Mutations in an antibody Fv designed against an EthD domain-containing protein

The target was an EthD domain-containing protein from leotiomyceta, possibly a single domain of it.

Target sequence: MATLLTLLYPIPAAGAATFDVDYYLNKHIPLARDAWSKYGLTKWSVVKLSPDTGYALQTIMFWDSPQSLGKAMQEAGAEVMGDLKNFSTEKPVVIQGVIAAGNMD

Starting Fv, numbered sequentially along each chain (H: heavy, L: light, target residues unprefixed): VH: EVQLVESGGGLVQPDGSLRLSCAVSGYSSISGVYMNWIRQTPGKGLEWVASVDARNITFYNPSVKGRITISRDGSKNTFYLQMNSLRAEDTAVYYCAKLTYFGVEPALDVWGQGTLVTVSS VL: DIQLTQSPSSLSASVGDRVTITCRASKSVDDKWENDLNWYQQKPGRAPKLLIYAADNLQSGVPSRFSGSGSGTDFTLTISSLQPEDFATYYCQQNLELPYTFGQGTKVEIK

Modelled complex:
């Protein structure tokens, strides 16, 4: 069953540094793609969110299966997850689930 | 299901050299693994020795800098600790231990059983 | 370097006792998200085993009688009702900065 990993990055607290979008798109995303592409990461998107959501950015990653995501995290997750503090002052929400229905292209 | 097995320990003379291995089973690849070597002496406890991250950037405890090199061989699913100019204080059980992120928090969750290095006079 | 000092260095206790071990860091181990303080159990001749990560999160498969608490520089590992298999040495470890460091250990023995 295809599996979704979602990361939600909160809007920085007042007085904190802004979310570093350039680092995220140009450094972090290539890092994650290169680390995880051989573990069944099939597609991904980065979404800039409306400020009224309370979140600056959402990343959605699609995986062949929960087992594929699990292997990616266990075998190659340290570099990707260890990089989060380089662009976000706020702790992200990390959520995963099995896709129950969809028609994504 | 992932297992780490150290080998290559033994008796060595001062100023000698020894290469420790950490064989990884249960993974399809070790290219993304953040591996650490931790040593333990009776009475002195646990001491971090070296790390190598997924980008092959290496980190060393100042106490061993210049004498120890950590590396990996992805074709053999094995990490190495090359130890040179060995001293009596290097006598310890050496563990490899894998860093894992639980959400966004790191910990050493998988350890090998250790290999004993004895540096005798 | 962040020094971790555990208290006590050893203790004797009976099955069923509540056991409390403390770990004090020489500087805060708060990494702006969570406290980077882990707890390990080690039995003789065995490798350390992760019990608690990020101060208060129980590792999968670890019995619920183990709990962690604290923040900043002061942390506590608690065993609510000591069992025969809990006689071991316990270590705290900080993962905030290199060199990663461990406490000196607390040996828990049968009274």
């Amino acid at each position: 069953m295809a599996t979704l990993l979602t990361l939600l990055y909160p809007i920085p607290a007042a007085g904190a540094a802004t979310f570093d979008v350039d680092y995220y798109l140009n450094k972090h995303i290539p890092l994650a793609r290169d680390a995880w592409s051989k573990y069944g990461l099939t597609k991904w998107s980065v979404v800039k969110l409306s400020p009224d959501t309370g979140y600056a950015l959402q990343t959605i990653m699609f995986w062949d299966s929960p087992q594929s995501l699990g292997k990616a995290m266990q075998e190659a997750g340290a570099e990707v997850m260890g990089d989060l503090k380089n662009f976000s002052t706020e702790k992200p929400v990390v959520i995963q689930g099995v896709i129950a229905a969809g028609n994504m292209d | 299901e992932v297992q780490l097995v150290e080998s290559g320990g033994g008796l060595v003379q001062p100023d000698g050299s020894l290469r420790l291995s950490c064989a990884v089973s249960g993974y399809s690849s070790i290219s993304g693994v953040y591996m650490n070597w931790i040593r333990q002496t009776p009475g002195k406890g646990l001491e971090w020795v070296a790390s190598v991250d997924a980008r092959n950037i290496t980190f060393y405890n100042p106490s061993v800098k210049g004498r120890i090199t950590i590396s990996r061989d992805g074709s053999k699913n094995t990490f190495y600790l090359q130890m040179n100019s060995l001293r009596a204080e290097d006598t310890a059980v050496y563990y490899c231990a894998k860093l894992t992120y639980f959400g966004v928090e790191p910990a050493l969750d998988v350890w090998g059983q250790g290999t004993l290095v004895t540096v005798s006079s | 370097d962040i020094q971790l000092t555990q208290s006590p260095s050893s203790l004797s206790a009976s099955v069923g006792d509540r056991v409390t071990i403390t770990c004090r860091a020489s500087k805060s181990v708060d990494d702006k998200w969570e406290n980077d303080l882990n707890w390990y159990q080690q039995k003789p001749g065995r490798a350390p085993k992760l019990l608690i990560y990020a101060a208060d999160n129980l590792q999968s498969g670890v019995p619920s009688r183990f709990s962690g608490s604290g923040s900043g520089t002061d942390f506590t590992l608690t065993i609510s009702s000591l069992q025969p298999e809990d006689f071991a040495t316990y270590y705290c470890q900080q993962n905030l900065e290199l060199p990663y460091t461990f406490g000196q250990g607390t040996k828990v023995e049968i009274k």

All complexes were modelled, and all binding outcomes are predictions from those models rather than measurements.

The first trial introduced H:N56→D in CDR-H2, where the asparagine had no stable contact with the target. The mutation was predicted to benefit binding, and the variant became the parent, the design on which further mutations were made. The aspartate made no stable contact either. Elsewhere, L:E34 came to rest against target K91 and H:Y34 left A78, but these shifts did not clearly explain the gain.

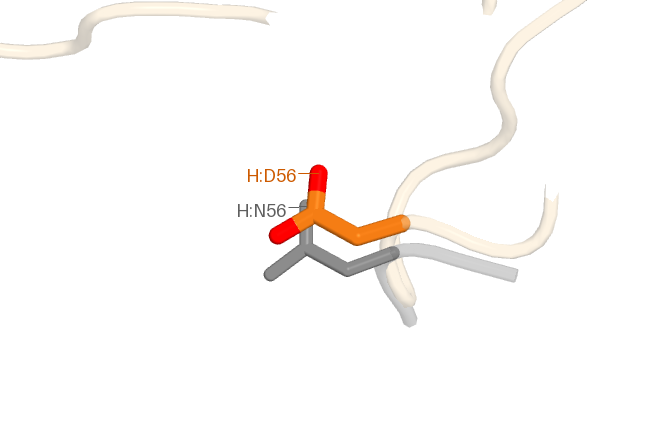
H:N56→D, with no target residue near enough to draw; in close-ups, old side chains are gray, new ones orange and target residues blue. The close-ups each come from a single predicted structure, whose polar contacts are dashed; only those that persist from model to model count as bonds in the text.

H:Y101→E replaced a CDR-H3 tyrosine that lay against the helical target residues A78, M81 and G82. Predicted affinity fell sharply, and the parent was kept. The variant could not be placed reliably on the target. A carboxylate is costly to strip of water and was probably a poor match for this nonpolar patch.

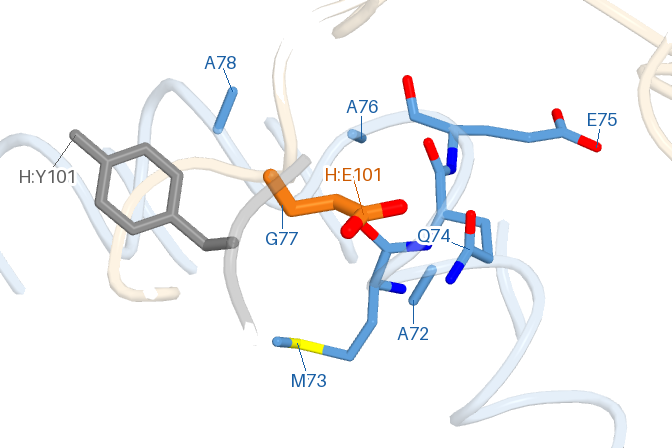
H:Y101→E, overlaid on the parent's pose, with target residues A72 to A78.

H:S28→A altered a CDR-H1 serine that hydrogen-bonded to target E75 through both backbone and side chain. The variant was predicted to bind far less strongly than the parent, and its pose was uncertain. Since alanine lacks only the hydroxyl, the side-chain bond to E75 seemed an important anchor.

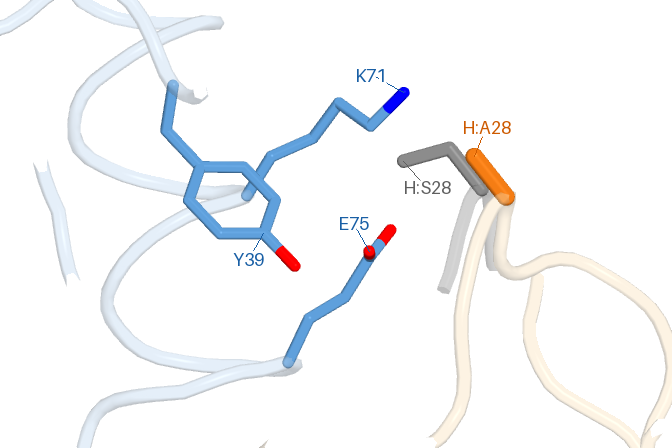
H:S28→A with target Y39, K71 and E75.

H:G32→F added a ring to CDR-H1 where glycine had only grazed target E75 and A76. Modelled binding moved steeply downward, and no dependable pose emerged. A rigid, nonpolar ring may have been hard to accommodate beside this acidic stretch of the target.

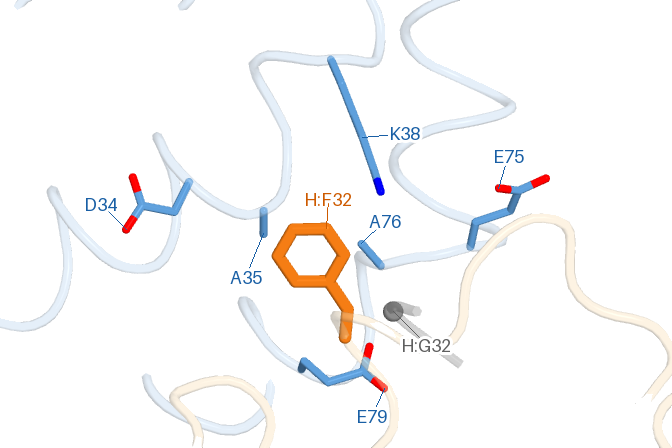
H:G32→F with target D34, A35, K38, E75, A76 and E79.

H:L108→I changed a CDR-H3 leucine that had no lasting contact with the target. The predicted consequence for complex formation was a gain, and the mutation was carried forward alongside H:N56→D. Isoleucine also stayed clear of the target. Its β-branched side chain may have steadied the loop, but the contacts offered no explanation.

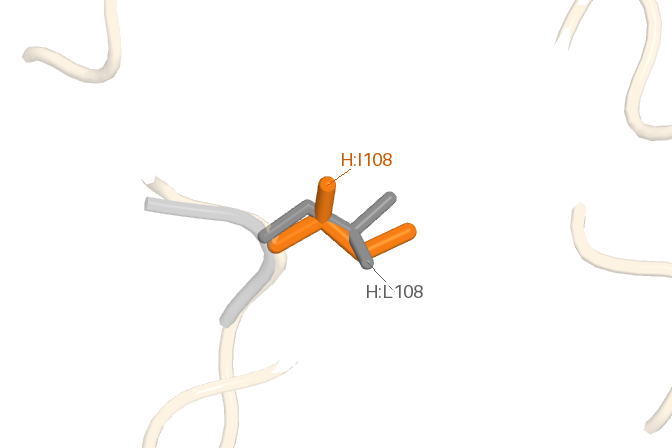
H:L108→I, with no target residue close enough to show.

H:S29→Y enlarged a CDR-H1 serine whose backbone hydrogen-bonded to target E75. The binder's predicted hold loosened, and the mutation was discarded. Tyrosine kept the backbone bond and leaned on the target loop residues K38 and Y39. However, the H:S28 side-chain bond to E75, the H:R55 salt bridge to E79 and the H:K98 bond to the Q74 backbone disappeared. Fitting the ring apparently disturbed polar contacts worth more than the added packing.

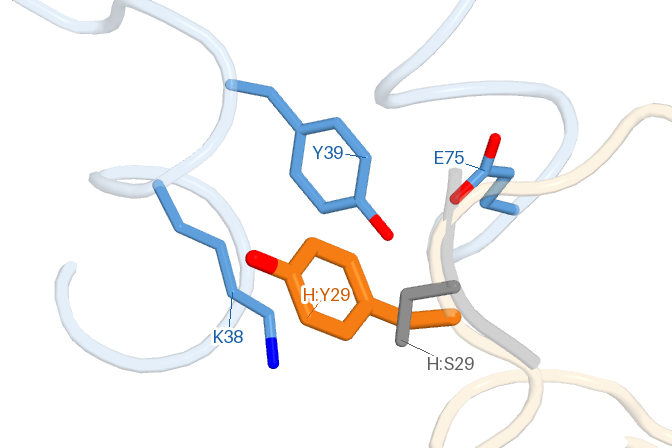
H:S29→Y with target K38, Y39 and E75.

H:G32→K returned to the CDR-H1 glycine, which in the current parent brushed target E75, A76 and A78. The mutation was predicted to be beneficial, and this variant became the parent. Lysine lay against A76 and formed a salt bridge with E79, although the backbone hydrogen bond between H:V33 and E75 was lost. Unlike phenylalanine, lysine is flexible and positively charged, which probably let it follow the surface and pair with the glutamate.

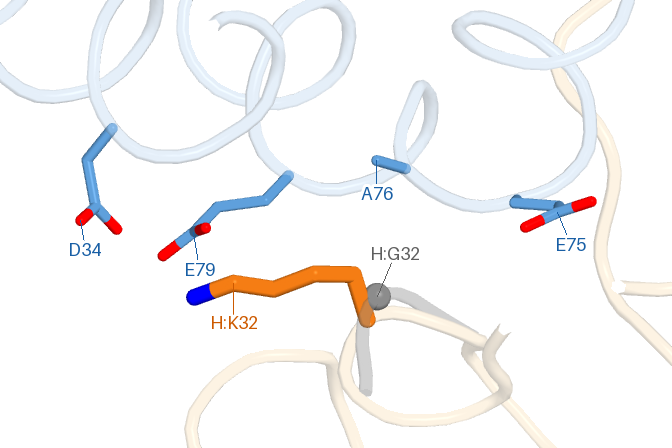
H:G32→K with target D34, E75, A76 and E79.

H:F59→Y added a hydroxyl to a CDR-H2 residue without persistent target contacts. Predicted affinity held about steady, and the parent was retained. The tyrosine likewise found no partner on the target, as might be expected of a conservative change outside the contact surface.

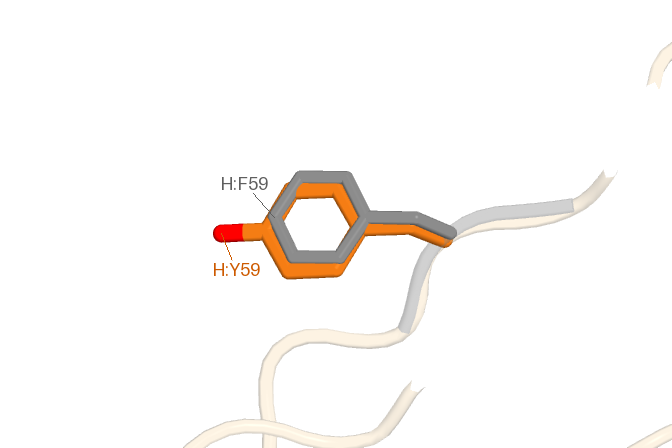
H:F59→Y, with no target residue within drawing range.

H:F102→L replaced a CDR-H3 phenylalanine that did not consistently touch the target. The variant was predicted to bind about as strongly as the parent and was not adopted. Leucine made no stable contact either. H:Y27 gained a hydrogen bond to the target Q74 backbone while H:E105 lost its salt bridge to K91, changes that may have offset each other.

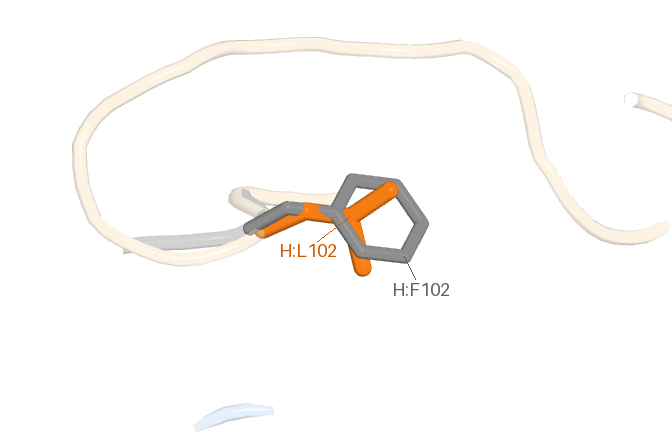
H:F102→L, with no target residue near enough to appear.

H:Y101→V put a small hydrophobic residue in place of the tyrosine covering target A78, M81 and G82. Modelled binding dropped far below that of the parent. Valine touched G77, A78 and M81 but no longer reached G82, and new contacts from H:V2 and the H:G26 backbone to Q74 did not compensate. Hydrophobicity alone seemed insufficient, perhaps because the small alanine and glycine leave a flat surface that a ring covers better.

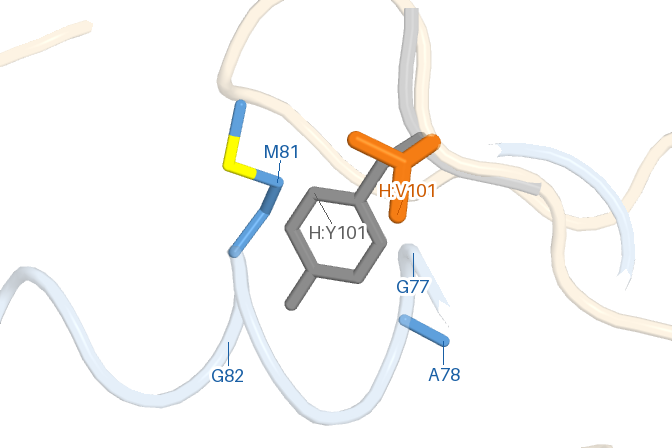
H:Y101→V with target G77, A78, M81 and G82.

H:Y27→V shortened a CDR-H1 tyrosine that rested on target Q74 and E75. The predicted result was a loss of binding, and the parent stood. Valine kept the contact with E75 but not with Q74, suggesting that it was too short to span both helical residues.

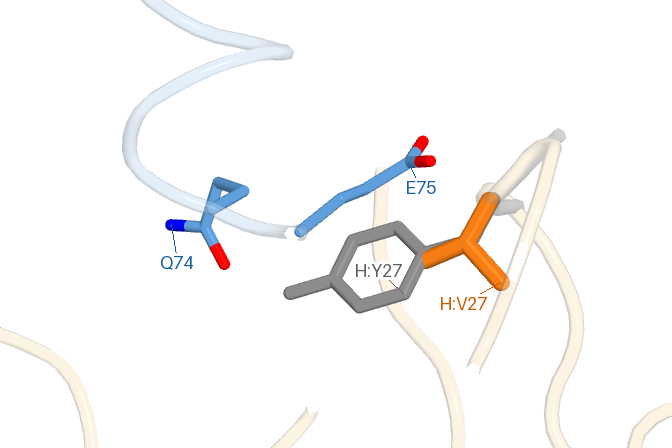
H:Y27→V with target Q74 and E75.

H:Y101→R substituted a long, basic side chain for the ring on target A78, M81 and G82. The predicted hold on the target loosened greatly, and the variant had no reliable placement. Together with the glutamate result, this suggested that the patch accepted neither charge, even on a large side chain.

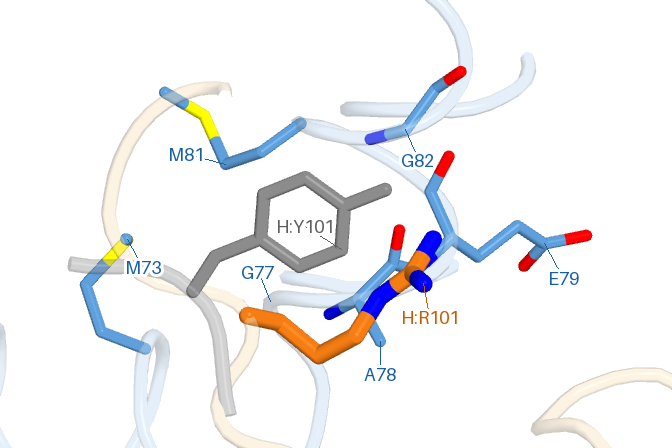
H:Y101→R, overlaid on the parent's pose, with target M73, G77, A78, E79, M81 and G82.

H:S29→M placed a flexible, nonpolar side chain at the serine whose backbone bonded to target E75. The mutation was predicted to be very harmful, and the model did not settle on a trustworthy pose. As with tyrosine, added bulk may have unsettled the way CDR-H1 met E75.

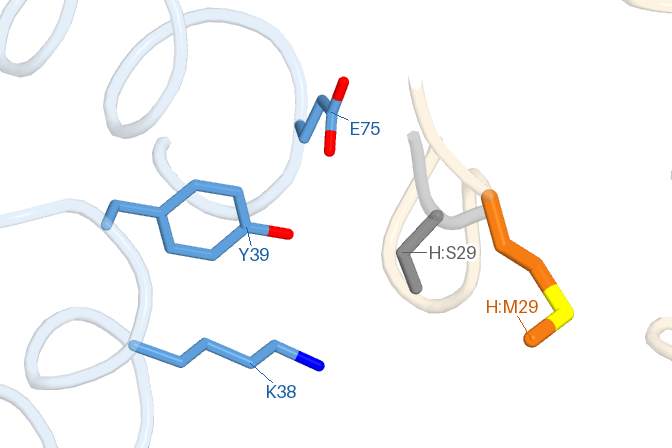
H:S29→M with target K38, Y39 and E75.

H:Y27→G removed the whole side chain that lay across target Q74 and E75. Predicted affinity fell steeply. Glycine retained only a glancing contact with E75. The order of tyrosine, valine and glycine followed the amount of surface each could cover, although glycine may also have made the loop more mobile.

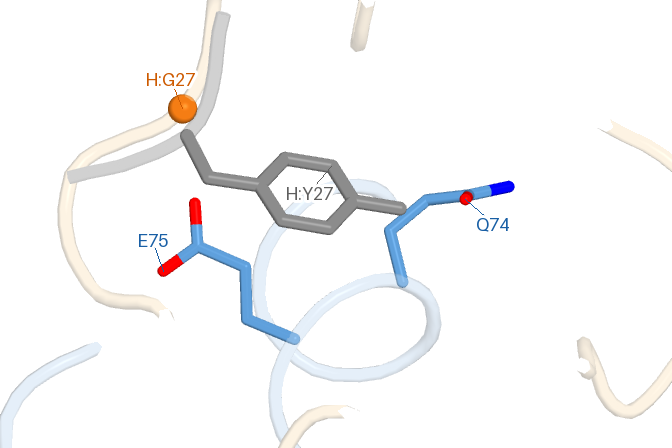
H:Y27→G with target Q74 and E75.

H:S29→Q tested a longer polar residue at the serine that held target E75 through its backbone. The variant was predicted to bind much less strongly than the parent. Glutamine preserved the backbone bond and both touched and hydrogen-bonded to Y39, so its contacts did not account for the loss. Aromatic, aliphatic and polar replacements had all fared worse, which pointed to a preference for serine's small size.

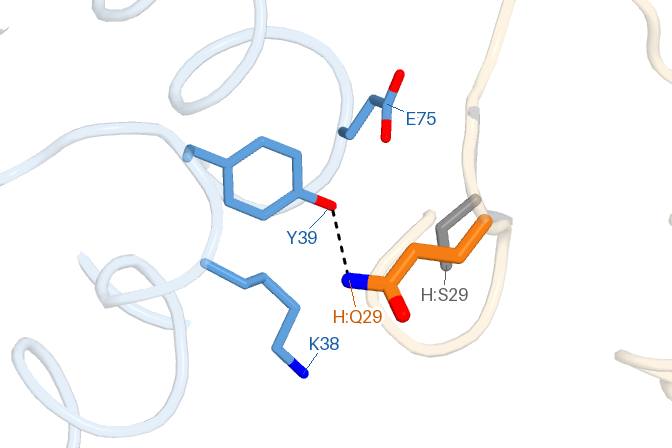
H:S29→Q with target K38, Y39 and E75.

H:Y101→E was tried again, now in the parent carrying H:G32→K and H:L108→I, where the tyrosine still covered target A78, M81 and G82. Modelled binding moved sharply downward, once more without a credible pose. The apparent mismatch between a charge and this patch thus persisted in both backgrounds.

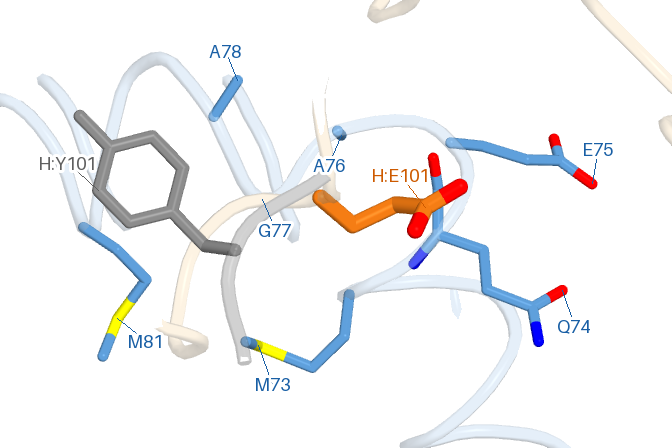
H:Y101→E, overlaid on the parent's pose, with target M73, Q74, E75, A76, G77, A78 and M81.

H:Y101→F removed only the hydroxyl from the ring lying on target A78, M81 and G82. The predicted effect was a loss, though milder than with the other replacements here. Phenylalanine touched the same residues, while L:E34 lost its packing against K91. The ring seemed to supply much of the position's value, but the hydroxyl had no identified partner and its advantage remained unexplained.

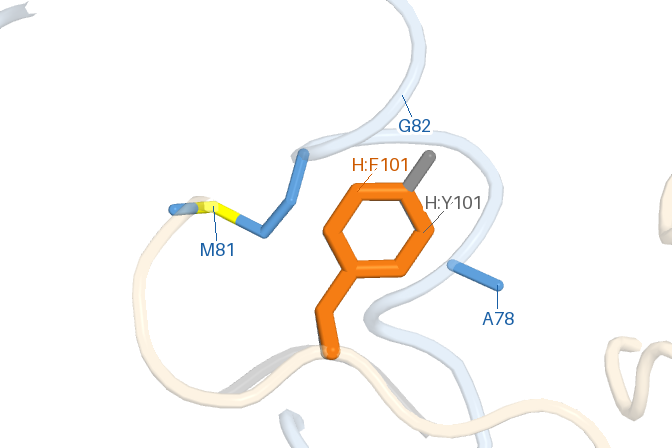
H:Y101→F with target A78, M81 and G82.

H:R55→G deleted a CDR-H2 side chain that lay against target E79. The binder's predicted hold loosened, and the parent was kept. Glycine made no stable contact. Arginine had probably contributed both packing and positive charge near E79, even though it formed no salt bridge in this parent.

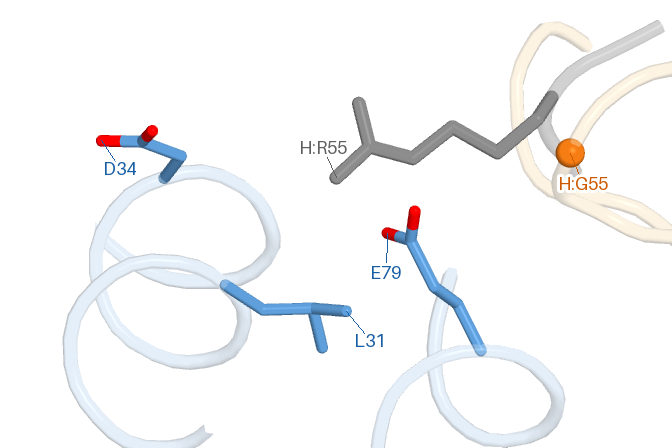
H:R55→G with target L31, D34 and E79.

The best design overall carried H:G32→K, H:N56→D and H:L108→I. It was predicted to bind far better than the starting Fv, with moderate confidence in the modelled interface.

Best design: VH: EVQLVESGGGLVQPDGSLRLSCAVSGYSSISKVYMNWIRQTPGKGLEWVASVDARDITFYNPSVKGRITISRDGSKNTFYLQMNSLRAEDTAVYYCAKLTYFGVEPAIDVWGQGTLVTVSS VL: DIQLTQSPSSLSASVGDRVTITCRASKSVDDKWENDLNWYQQKPGRAPKLLIYAADNLQSGVPSRFSGSGSGTDFTLTISSLQPEDFATYYCQQNLELPYTFGQGTKVEIK

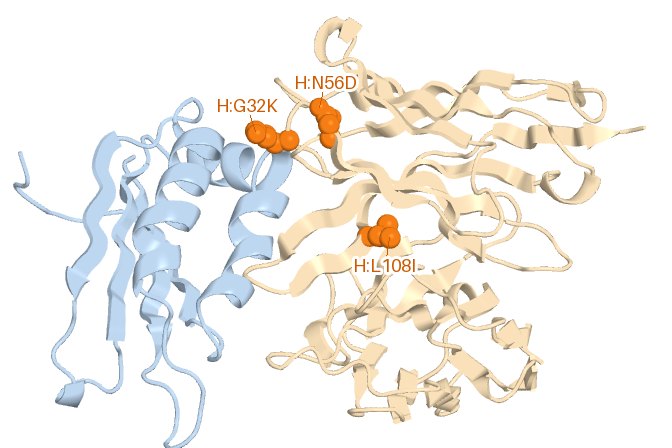
The whole final complex, with the target pale blue, the binder pale orange and side chains that differ from the start as orange spheres.

Overall, the predictions favored a binder that gripped the target from Q74 to G82. They favored an aromatic ring, preferably tyrosine, at H:101 over A78, M81 and G82, and a tyrosine at H:27 spanning Q74 and E75. E75 was best met by serines at H:28 and H:29, the former bonding through its hydroxyl and both through their backbones. E79 suited long, basic side chains at H:32 and H:55. Aspartate at H:56 and isoleucine at H:108 were favored without direct contacts.

Other modelled contacts were never tested by mutation: H:K98 bonded to the Q74 backbone, H:A54 touched E79, H:V104 lay against K91 and P92, and L:W33 covered L84, K85 and E90 to P92 while bonding to the T89 backbone. Acidic L:D31 paired with K85, and L:E34 and H:E105 with K91.

The predictions disfavored charged or small residues at H:101, shorter side chains at H:27, loss of the H:28 hydroxyl, phenylalanine at H:32 and removal of the H:55 side chain. They also disfavored larger residues at H:29, even those that added contacts with the target.